User: How can an antibody grip a largely helical patch where alanines and leucines lie among serines and aspartates? It has to cover nonpolar surface without leaving polar groups unpaired. The target is uncharacterized protein C338.12 from Schizosaccharomyces pombe.

Target: MSQKSYIVQLKDSVDPASMDKIKSDLEASGAKIGHTYDTVFKGFSVSLPENAVDALSAHPEIQHFEPDQEMHTMKKD

Starting Fv: VH: QVQLVQSGAEVKKPGASVKVSCKAFGYNFAFAFMHWVRQAPGQGLEWVGWILALFDLTRYAQKFQGRVTMTRDTSISTAYMELSRLRSDDTAVYYCARSRKIHHSFGPSWGQGTMVTVSS VL: DIQMTQSPSSVSASVGDRVTIACQASQYIGNYLNWYQQRPGKAPQLLIYAADNLESGVPSRFSGSGSGTDFTLTINSLQPEDFATYYCQQGNSEPTTFGGGTKLEIK

Predicted structure:
């Protein structure tokens, strides 16, 4: 299963413990966390299989996510 | 291929609890929603709720709120449904099924079902 | 909650017959309507998803149609293995809900 990179934006109100928990849950499930962002928005990059994307939308602290710009334009699905 | 294997039949008295397991094979258990659906003898299908193992998130039908608890053990790819304060109208076959997307179809296959009988 | 009304509740038919089963949603559900077959003593199996898409491995004598609130499952040229109970299910809104079922019996 190919992995794709996603940029995940969390709610501005998220506390550091909640962000750490989300990242830890993703890592425990086989995802790879990349960069953590806290300048323009709170969030992180993450590498996931394409069929895992719907699970991200279920978390109440995740406000928005999108594929990495380069990866998005390379894939039809 | 996706396969769901459930625990065996249970006979319970009113007021007891039951915990049904559903072991998953053939997909990444953490990233898919696991649904529970029940069917009383001779009756139709009734949604109980779902669990998403990734975040330990659950959603229950209002009818079961307060009596059902769904859990999982990701290390063995197993989902659990526990129903407490059982009454005779909880007698049903309980199925687990993976959703293809939230609010979409259930499949490709369901668990084989677990008969729970509640009788005095 | 979205109620799903199936009709008829039962139908008797012969091998080779054409059968239609109706499903009506109490609210607009777009094409988020799925059909299942359940043989006695077995778990349900997906036949059709998103109103009119045939699930892989399902015979082409099964077809679905409709959108919005009114949906139909059609079985052309019934086979002995088609005598079962059929359920529709809406995947548009929580709680996801099922129709009451249609039992298809041999005449």
């Amino acid at each position: 299963m190919s992995q794709k990179s996603y940029i995940v934006q969390l709610k501005d109100s998220v506390d550091p413990a909640s962000m750490d928990k989300i990242k830890s849950d993703l890592e425990a499930s086989g995802a790879k966390i990349g960069h953590t962002y806290d300048t323009v928005f709170k969030g992180f990059s993450v590498s996931l299989p394409e069929n895992a994307v719907d699970a991200l939308s279920a978390h109440p602290e995740i406000q928005h996510f999108e594929p990495d710009q380069e990866m998005h334009t390379m894939k039809k699905d | 291929q996706v396969q769901l294997v459930q625990s065996g039949a249970e006979v319970k008295k009113p007021g007891a609890s039951v915990k049904v397991s559903c072991k998953a094979f053939g997909y990444n258990f953490a990233f898919a929603f696991m649904h529970w659906v029940r069917q009383a003898p001779g009756q139709g299908l009734e949604w109980v709720g779902w669990i998403l193992a990734l975040f330990d998130l659950t959603r229950y039908a209002q009818k079961f709120q307060g009596r059902v608890t769904m859990t999982r053990d990701t290390s063995i790819s197993t989902a659990y449904m526990e129903l407490s304060r059982l009454r005779s109208d909880d007698t049903a076959v309980y199925y687990c099924a993976r959703s293809r997307k939230i609010h979409h179809s259930f499949g490709p296959s369901w668990g084989q079902g677990t008969m729970v009988t509640v009788s005095s | 909650d979205i109620q799903m009304t199936q009709s008829p509740s039962s139908v008797s038919a012969s091998v080779g017959d054409r059968v239609t089963i109706a499903c009506q949603a109490s609210q607009y559900i777009g094409n988020y309507l799925n059909w299942y077959q359940q043989r006695p003593g077995k778990a349900p199996q997906l036949l059709i998803y998103a109103a009119d898409n045939l699930e892989s491995g399902v015979p082409s004598r099964f077809s679905g149609s409709g959108s919005g609130t009114d949906f139909t499952l059609t079985i052309n040229s019934l086979q002995p293995e088609d005598f079962a109970t059929y359920y529709c299910q809406q995947g548009n809104s929580e709680p996801t809900t099922f129709g009451g079922g249609t039992k298809l019996e041999i005449k």

Advisor: Every structure and outcome here is computed, with no experimental check. H: and L: mark the binder's heavy and light chains, each numbered sequentially, and target residues have no prefix. The starting interface uses all three heavy-chain CDR loops.

User: The first step is H:p.Phe33Arg, in CDR-H1, where the ring rests on Ala55 and Ala58. Should I worry about binding?

Advisor: No, it is predicted to improve, so this becomes the working design. Arginine forms a salt bridge and a backbone hydrogen bond with Asp54 and hydrogen-bonds to Ser57, while H:Ser99 also bonds to Asp54. Pairing these polar groups probably helps.

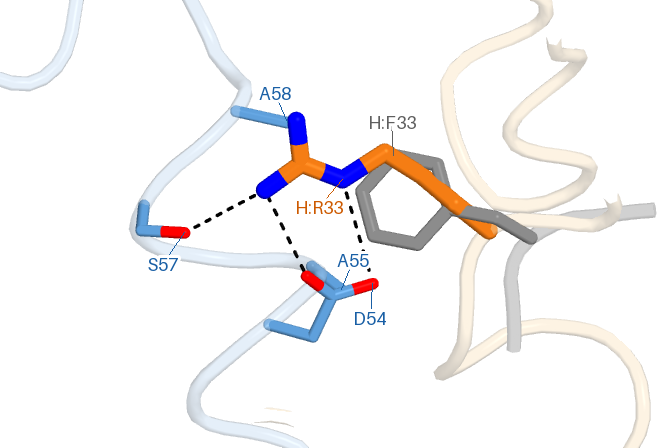
H:p.Phe33Arg near Asp54 and Ser57, with the old side chain gray, the new orange and target residues blue. Only one of the repeated predictions is pictured each time, with dashes for its possible hydrogen bonds; only those that persist from model to model count as bonds in the text.

User: In CDR-H2, H:Phe55 touches Ile22, Asp25, Leu26 and His59. Is the effect of H:p.Phe55Asn positive, negative or null?

Advisor: Strongly negative in the prediction, with no reliable bound arrangement. A small amide presumably cannot replace the ring's broad nonpolar surface.

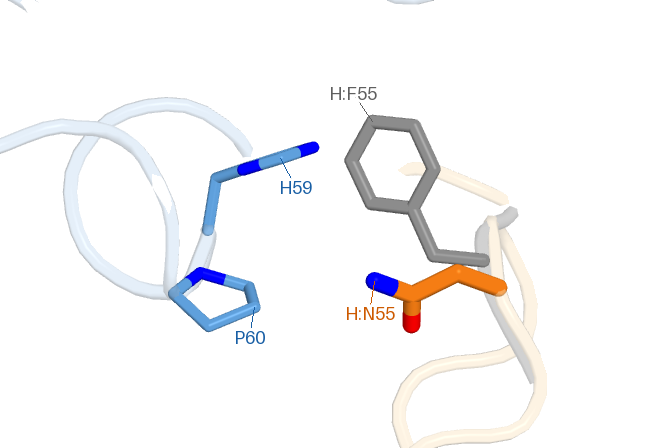
H:p.Phe55Asn, binders overlaid, with His59 and Pro60.

User: Is H:p.Arg33Tyr with H:p.Leu54Trp and H:p.Leu57Arg an upgrade? The arginine pairs with Asp54, H:Leu54 touches Leu26, and H:Leu57 meets His59 and Pro60.

Advisor: No, it is a large predicted downgrade, and the binder's placement becomes uncertain. Lost charge pairing, crowding or the new charge could each contribute.

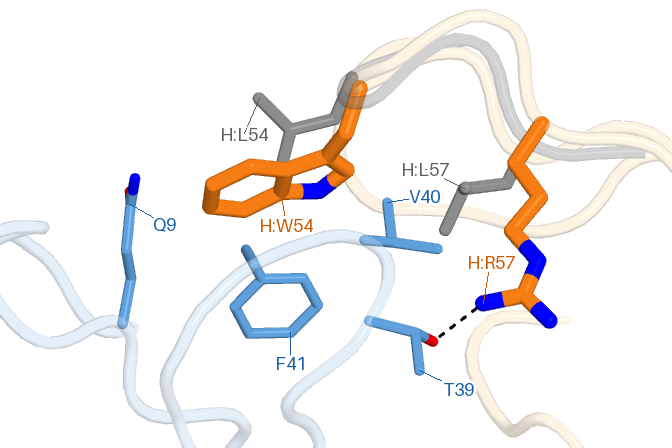
H:p.Leu54Trp and H:p.Leu57Arg, binders overlaid, with Thr39, Val40 and Phe41.

User: Could H:p.Phe55Tyr, adding a hydroxyl to the ring against Ile22 and Leu26, cost some grip?

Advisor: Yes, the modelled grip loosens sharply, leaving no trustworthy pose. Aromaticity alone seems insufficient, perhaps because burying a hydroxyl here is costly.

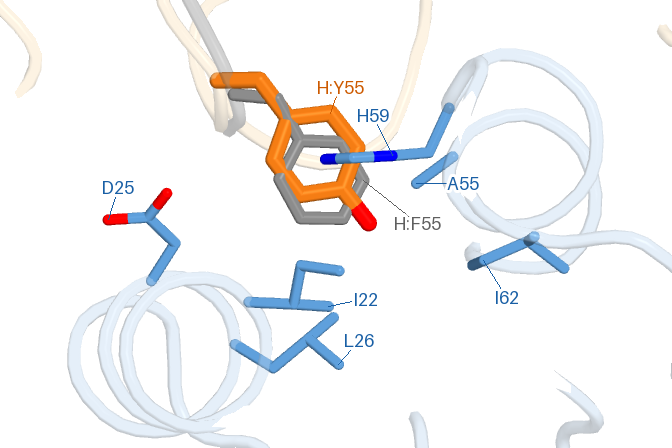
H:p.Phe55Tyr with Ile22, Leu26 and His59.

User: H:Arg98, in CDR-H3, has no stable target contact. Does the binder attach better after H:p.Arg98Ile?

Advisor: No, it is predicted to attach less well. Isoleucine makes no lasting contact either, but H:Arg33 loses its Asp54 salt bridge despite added packing elsewhere. That suggests an indirect effect through loop shape.

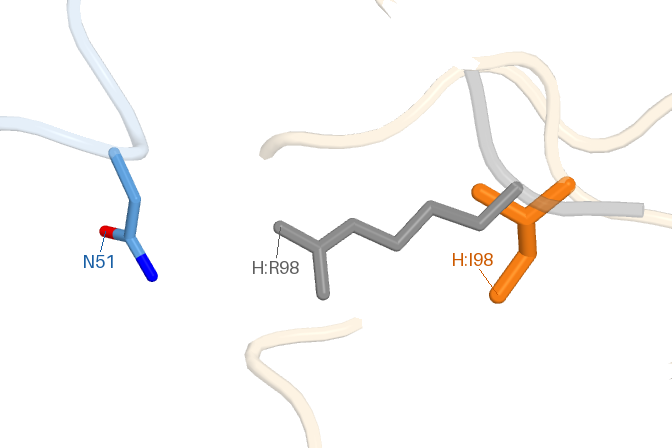
H:p.Arg98Ile with Asn51.

User: I worry that H:p.Leu54Gln, at the contact with Leu26, might wreck binding. Should I?

Advisor: Yes, predicted binding is far worse, and no convincing complex forms. Glutamine is similar in size, so its polarity beside a target leucine is the likely problem.

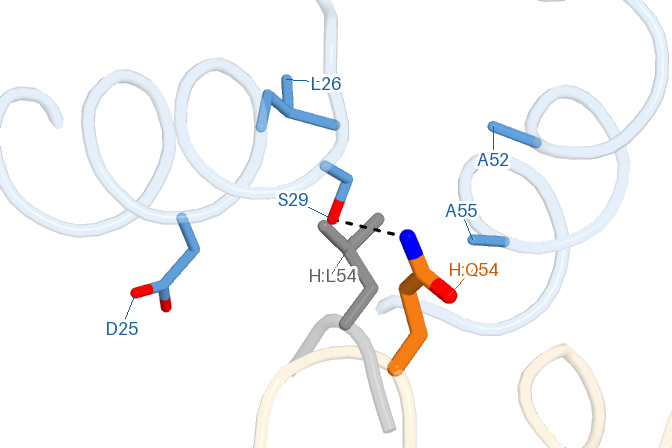
H:p.Leu54Gln with Leu26, Ala52 and Ala55.

User: What is the net effect of H:p.Ala30Gln, H:p.Leu54Met and H:p.Leu57Lys? The alanine grazes Ser29, and the leucines cover Leu26, His59 and Pro60.

Advisor: The computed effect is strongly negative, with no dependable pose. Methionine stays nonpolar, but with two polar changes alongside it, blame cannot be assigned.

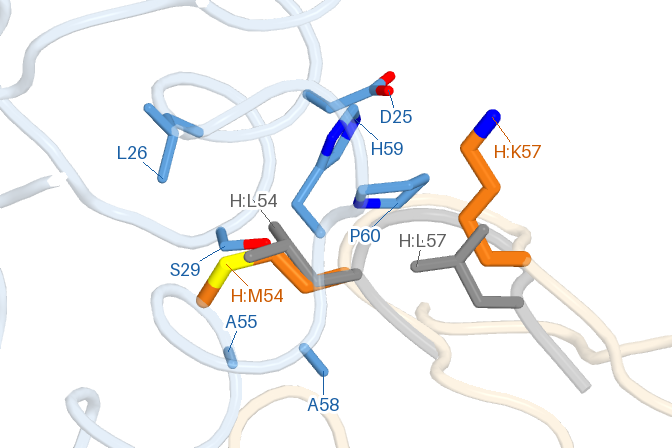
H:p.Leu54Met and H:p.Leu57Lys with Leu26, His59 and Pro60.

User: Are H:p.Asn28Tyr, H:p.Ala30Lys and H:p.Phe55Arg together an upgrade? The first two positions skim Ser29, and the third sits against Ile22 and Leu26.

Advisor: No, they are a steep predicted downgrade, and docking is unresolved. Charge in place of H:Phe55 is a plausible cause, though this step does not isolate it.

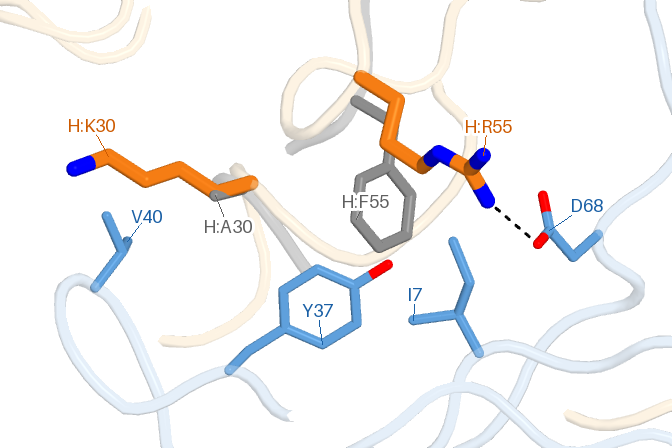
H:p.Phe55Arg and H:p.Ala30Lys, binders overlaid, with Tyr37, Val40 and Asp68.

User: Could H:p.Phe31Tyr, H:p.Arg33Phe and H:p.Phe106Gly loosen the grip? H:Phe31 touches Ser29, Leu48 and Ala52, H:Arg33 holds Asp54, and H:Phe106 has no regular target partner.

Advisor: No, the predicted grip is about the same, so the working design stays. H:Tyr31 hydrogen-bonds to Ser29's side chain and backbone, while H:Phe33 lies on Ala55 and Ala58. The new bonds may offset the lost salt bridge.

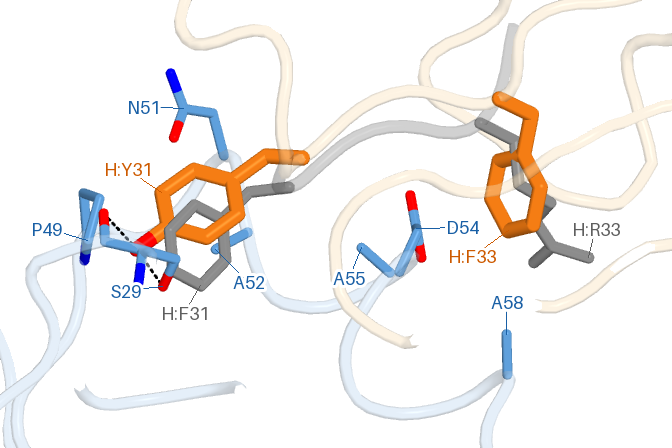
H:p.Phe31Tyr and H:p.Arg33Phe with Ser29, Asp54 and Ala55.

User: Does H:p.Leu57Ile, at the contact with His59 and Pro60, improve attachment?

Advisor: No, it is modelled about as before and is not kept. Isoleucine retains His59 but loses Pro60, and H:Trp50 reaches Ala58. Either branching pattern seems acceptable.

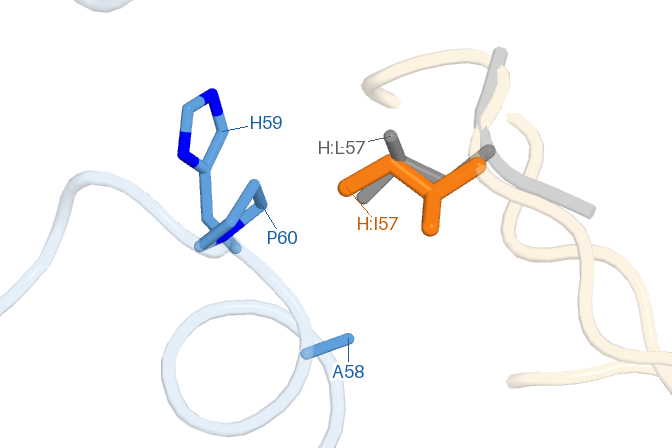
H:p.Leu57Ile with Ala58, His59 and Pro60.

User: Should I worry about combining H:p.Ala30Leu, H:p.Arg33Phe and H:p.Lys101Arg? The alanine brushes Ser29, the arginine pairs with Asp54, and the lysine just reaches that aspartate.

Advisor: Yes, binding is predicted to worsen. H:Leu30 meets Ser29, H:Phe33 meets Asp54 and Ala58, and H:Arg101 stays marginal. These contacts may not repay losing the salt bridge and H:Phe55's contact with Ile22.

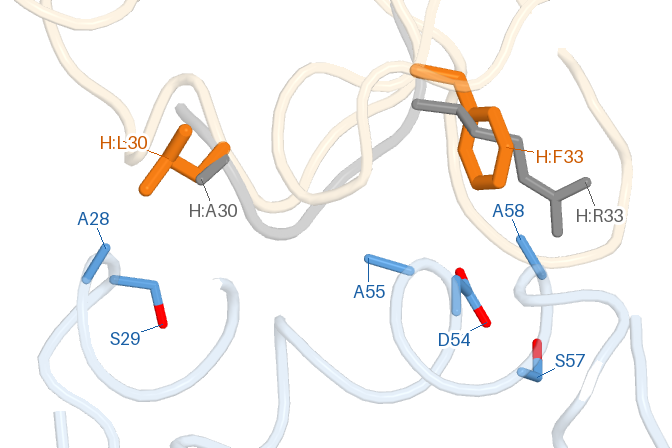
H:p.Arg33Phe and H:p.Ala30Leu with Ser29, Asp54 and Ala58.

User: Which way do H:p.Ala30Phe, H:p.Phe31Tyr and H:p.Leu57Ile move affinity? The first two positions border Ser29, and the leucine touches His59 and Pro60.

Advisor: The predicted effect is positive, and all three enter the working design. H:Phe30 covers Ala28 and Ser29, H:Tyr31 hydrogen-bonds to Ser29, and H:Ile57 keeps His59. A better fit around Ser29 probably outweighs H:Arg33 losing its salt bridge.

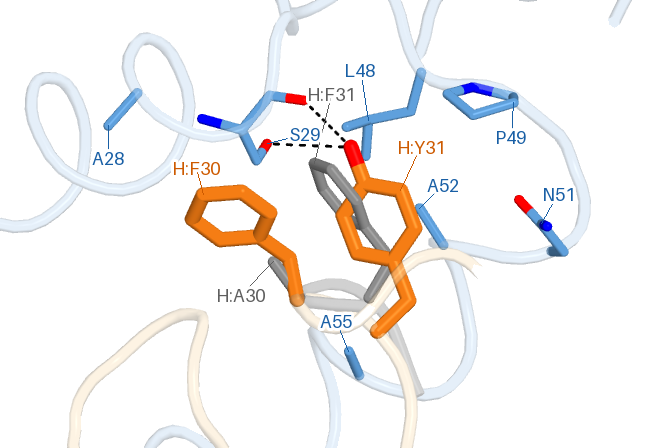
H:p.Phe31Tyr and H:p.Ala30Phe with Ala28, Ser29 and Ala52.

User: Could H:p.Phe30Gly, removing the ring over Ala28 and Ser29, cost grip?

Advisor: Yes, the computed grip loosens greatly. Glycine holds no contact and H:Tyr31 loses its bond to Ser29's side chain, although the salt bridge returns. Lost packing and a more flexible loop may both matter.

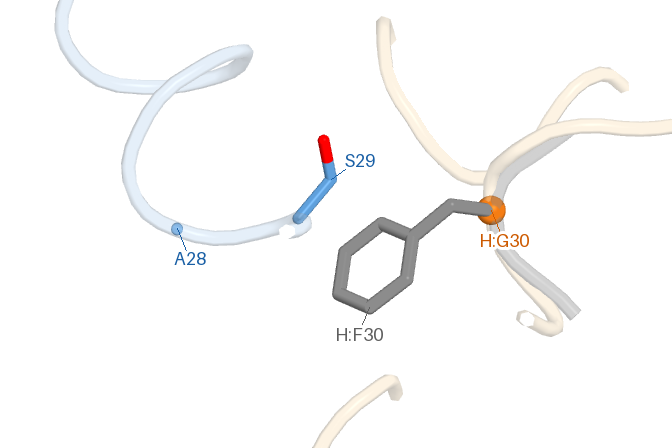
H:p.Phe30Gly with Ala28 and Ser29.

User: Is attachment better with H:p.Phe30Thr, H:p.Tyr31His and H:p.Phe55His? The first two rings engage Ser29, and the third nestles by Ile22, Leu26 and Leu56.

Advisor: No, it is predicted to be far poorer, with no settled placement. Smaller, more polar residues probably weaken both patches at once.

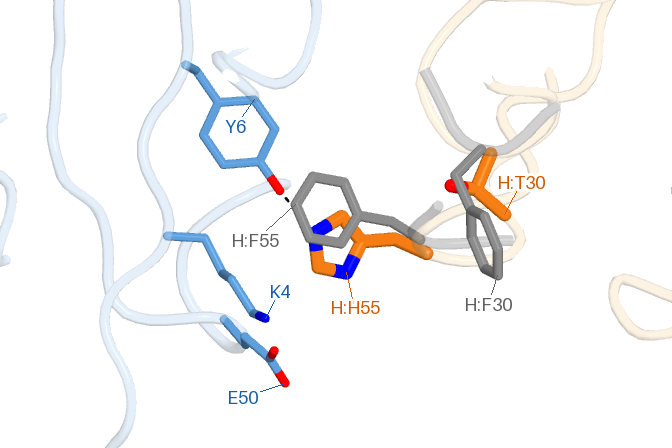
H:p.Phe55His and H:p.Phe30Thr, binders overlaid, with Lys4, Tyr6 and Glu50.

User: Is H:p.Ile57Val, shortening the side chain on His59, an upgrade?

Advisor: No, it is a predicted sideways move, so isoleucine stays. Valine only skims Ala58 and Pro60, while H:Arg33 regains bonds to Asp54 and Ser57, possibly compensating.

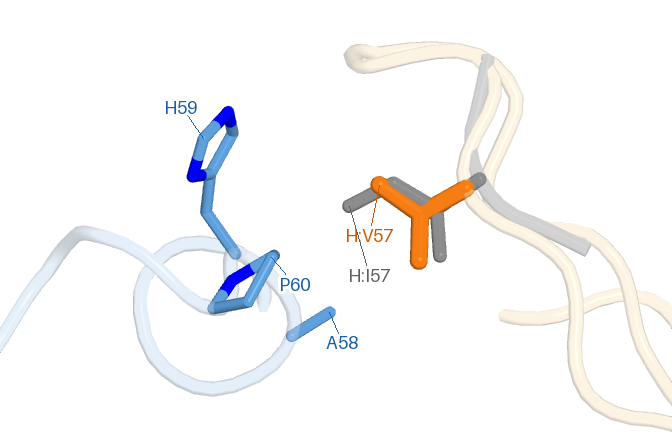
H:p.Ile57Val with Ala58, His59 and Pro60.

User: Might H:p.Arg33Phe, H:p.Arg100Leu and H:p.Ile102Arg wreck binding? In the working design, H:Arg33 only grazes Ser57 and Ala58, H:Arg100 has no lasting contact, and H:Ile102 brushes Asp77.

Advisor: No, they are expected to enhance it, and all are carried forward. H:Phe33 covers Asp54, Ala55 and Ala58, and H:Leu100 lightly touches Asn51 and Asp54. H:Arg102 rests against Asp54 and makes a backbone hydrogen bond with it. CDR-H3 may now satisfy the aspartate while the ring covers the alanines, but no single change can take the credit.

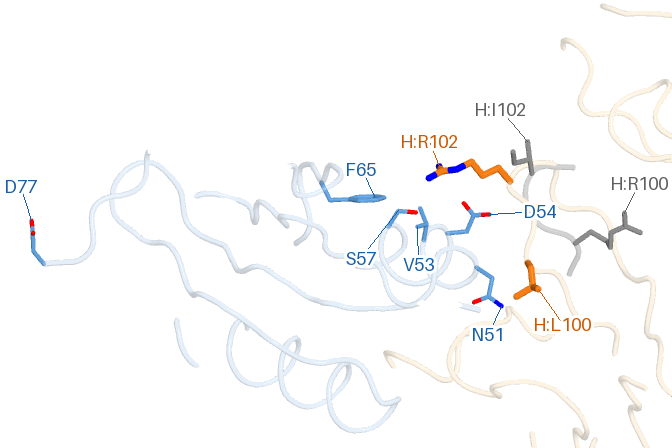
H:p.Ile102Arg and H:p.Arg100Leu with Asn51, Asp54 and Asp77.

User: Is H:p.Phe30Tyr with H:p.Tyr31Ser and H:p.Leu54Lys positive, negative or null? Both rings contact Ser29, and the leucine touches Leu26 and Ala55.

Advisor: Strongly negative by prediction, without a credible complex. Lysine on nonpolar surface would echo the glutamine result, though the CDR-H1 changes may also hurt.

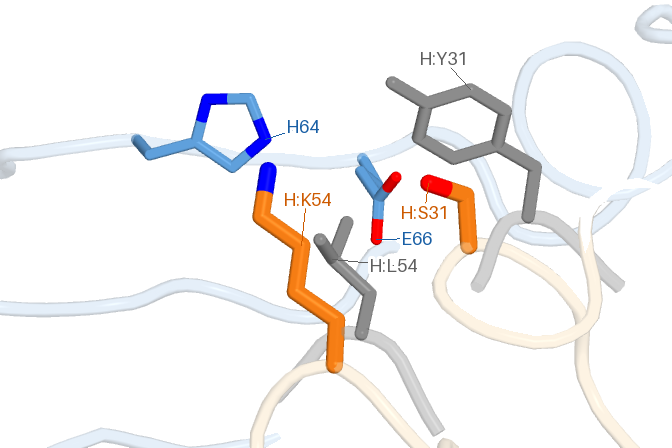
H:p.Tyr31Ser and H:p.Leu54Lys, binders overlaid, with His64 and Glu66.

User: H:Tyr31 bonds to Ser29 and lies against Pro49 and Ala52. Could H:p.Tyr31Asn weaken the grip?

Advisor: Yes, the modelled grip loosens. Asparagine keeps only Ala52, and is probably too short to bridge across to Ser29.

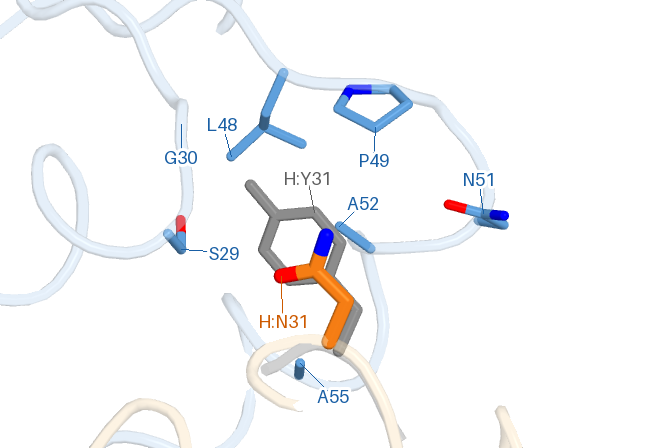
H:p.Tyr31Asn with Ser29, Pro49 and Ala52.

User: Does the binder attach better after H:p.Leu100Thr, H:p.Ser105Pro and, in CDR-L2, L:p.Asp52Ser? The leucine grazes Asn51 and Asp54, and the others lack stable target contacts.

Advisor: No, predicted attachment is probably weaker, so none is kept. Threonine still brushes Asp54, but H:Phe33 loses Asp54 and Ala55, and H:Asn28 loses a hydrogen bond to Ser29's backbone. The contacts do not reveal which change is responsible.

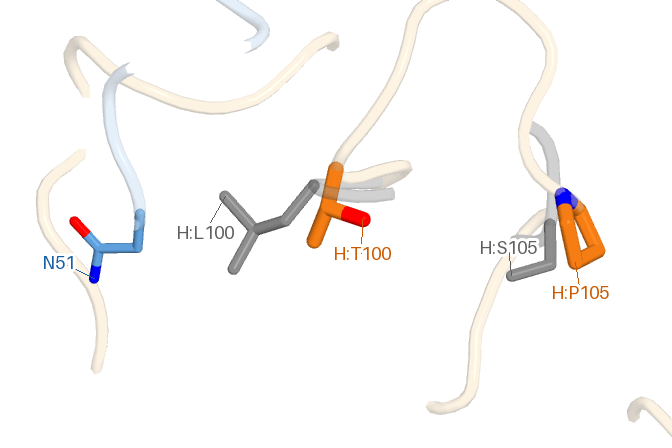
H:p.Leu100Thr and H:p.Ser105Pro with Asn51.

User: Which design comes out best, and what does this target want?

Advisor: The best is predicted to bind far better than the start. It carries H:p.Ala30Phe, H:p.Phe31Tyr, H:p.Leu57Ile, H:p.Arg100Leu and H:p.Ile102Arg, with H:Phe33 restored.

Final Fv: VH: QVQLVQSGAEVKKPGASVKVSCKAFGYNFFYAFMHWVRQAPGQGLEWVGWILALFDITRYAQKFQGRVTMTRDTSISTAYMELSRLRSDDTAVYYCARSLKRHHSFGPSWGQGTMVTVSS VL: DIQMTQSPSSVSASVGDRVTIACQASQYIGNYLNWYQQRPGKAPQLLIYAADNLESGVPSRFSGSGSGTDFTLTINSLQPEDFATYYCQQGNSEPTTFGGGTKLEIK

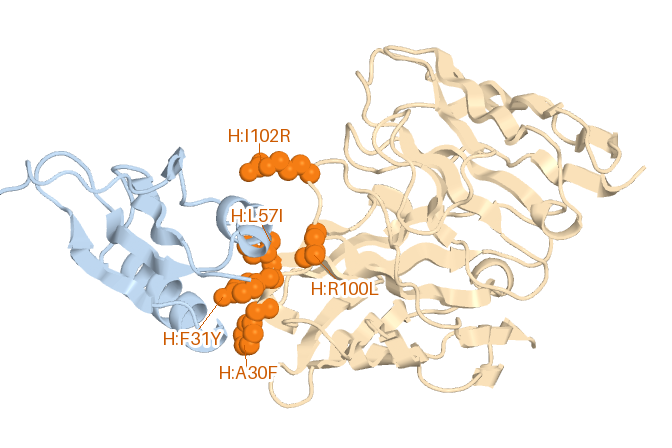
The whole final complex, with the target pale blue, the binder pale orange and side chains differing from the start as orange spheres.

The predictions favor a nonpolar CDR-H2, with H:Phe55 against Ile22, Leu26, Leu56 and His59, and H:Leu54 against Leu26 and Ala55. H:Ile57 is more forgiving, as leucine and valine do about as well.

In CDR-H1, they favor rings around Ser29: H:Phe30 for packing, and H:Tyr31 for reach and hydrogen bonding. Asp54 seems to reward a polar partner, either H:Arg33 or, in the best design, H:Arg102 alongside H:Phe33.

They argue against polar or charged replacements for H:Leu54 and H:Phe55, even tyrosine for the latter, and against shrinking the rings around Ser29. They also favor keeping H:Arg98, which appears to support the interface without steadily touching the target.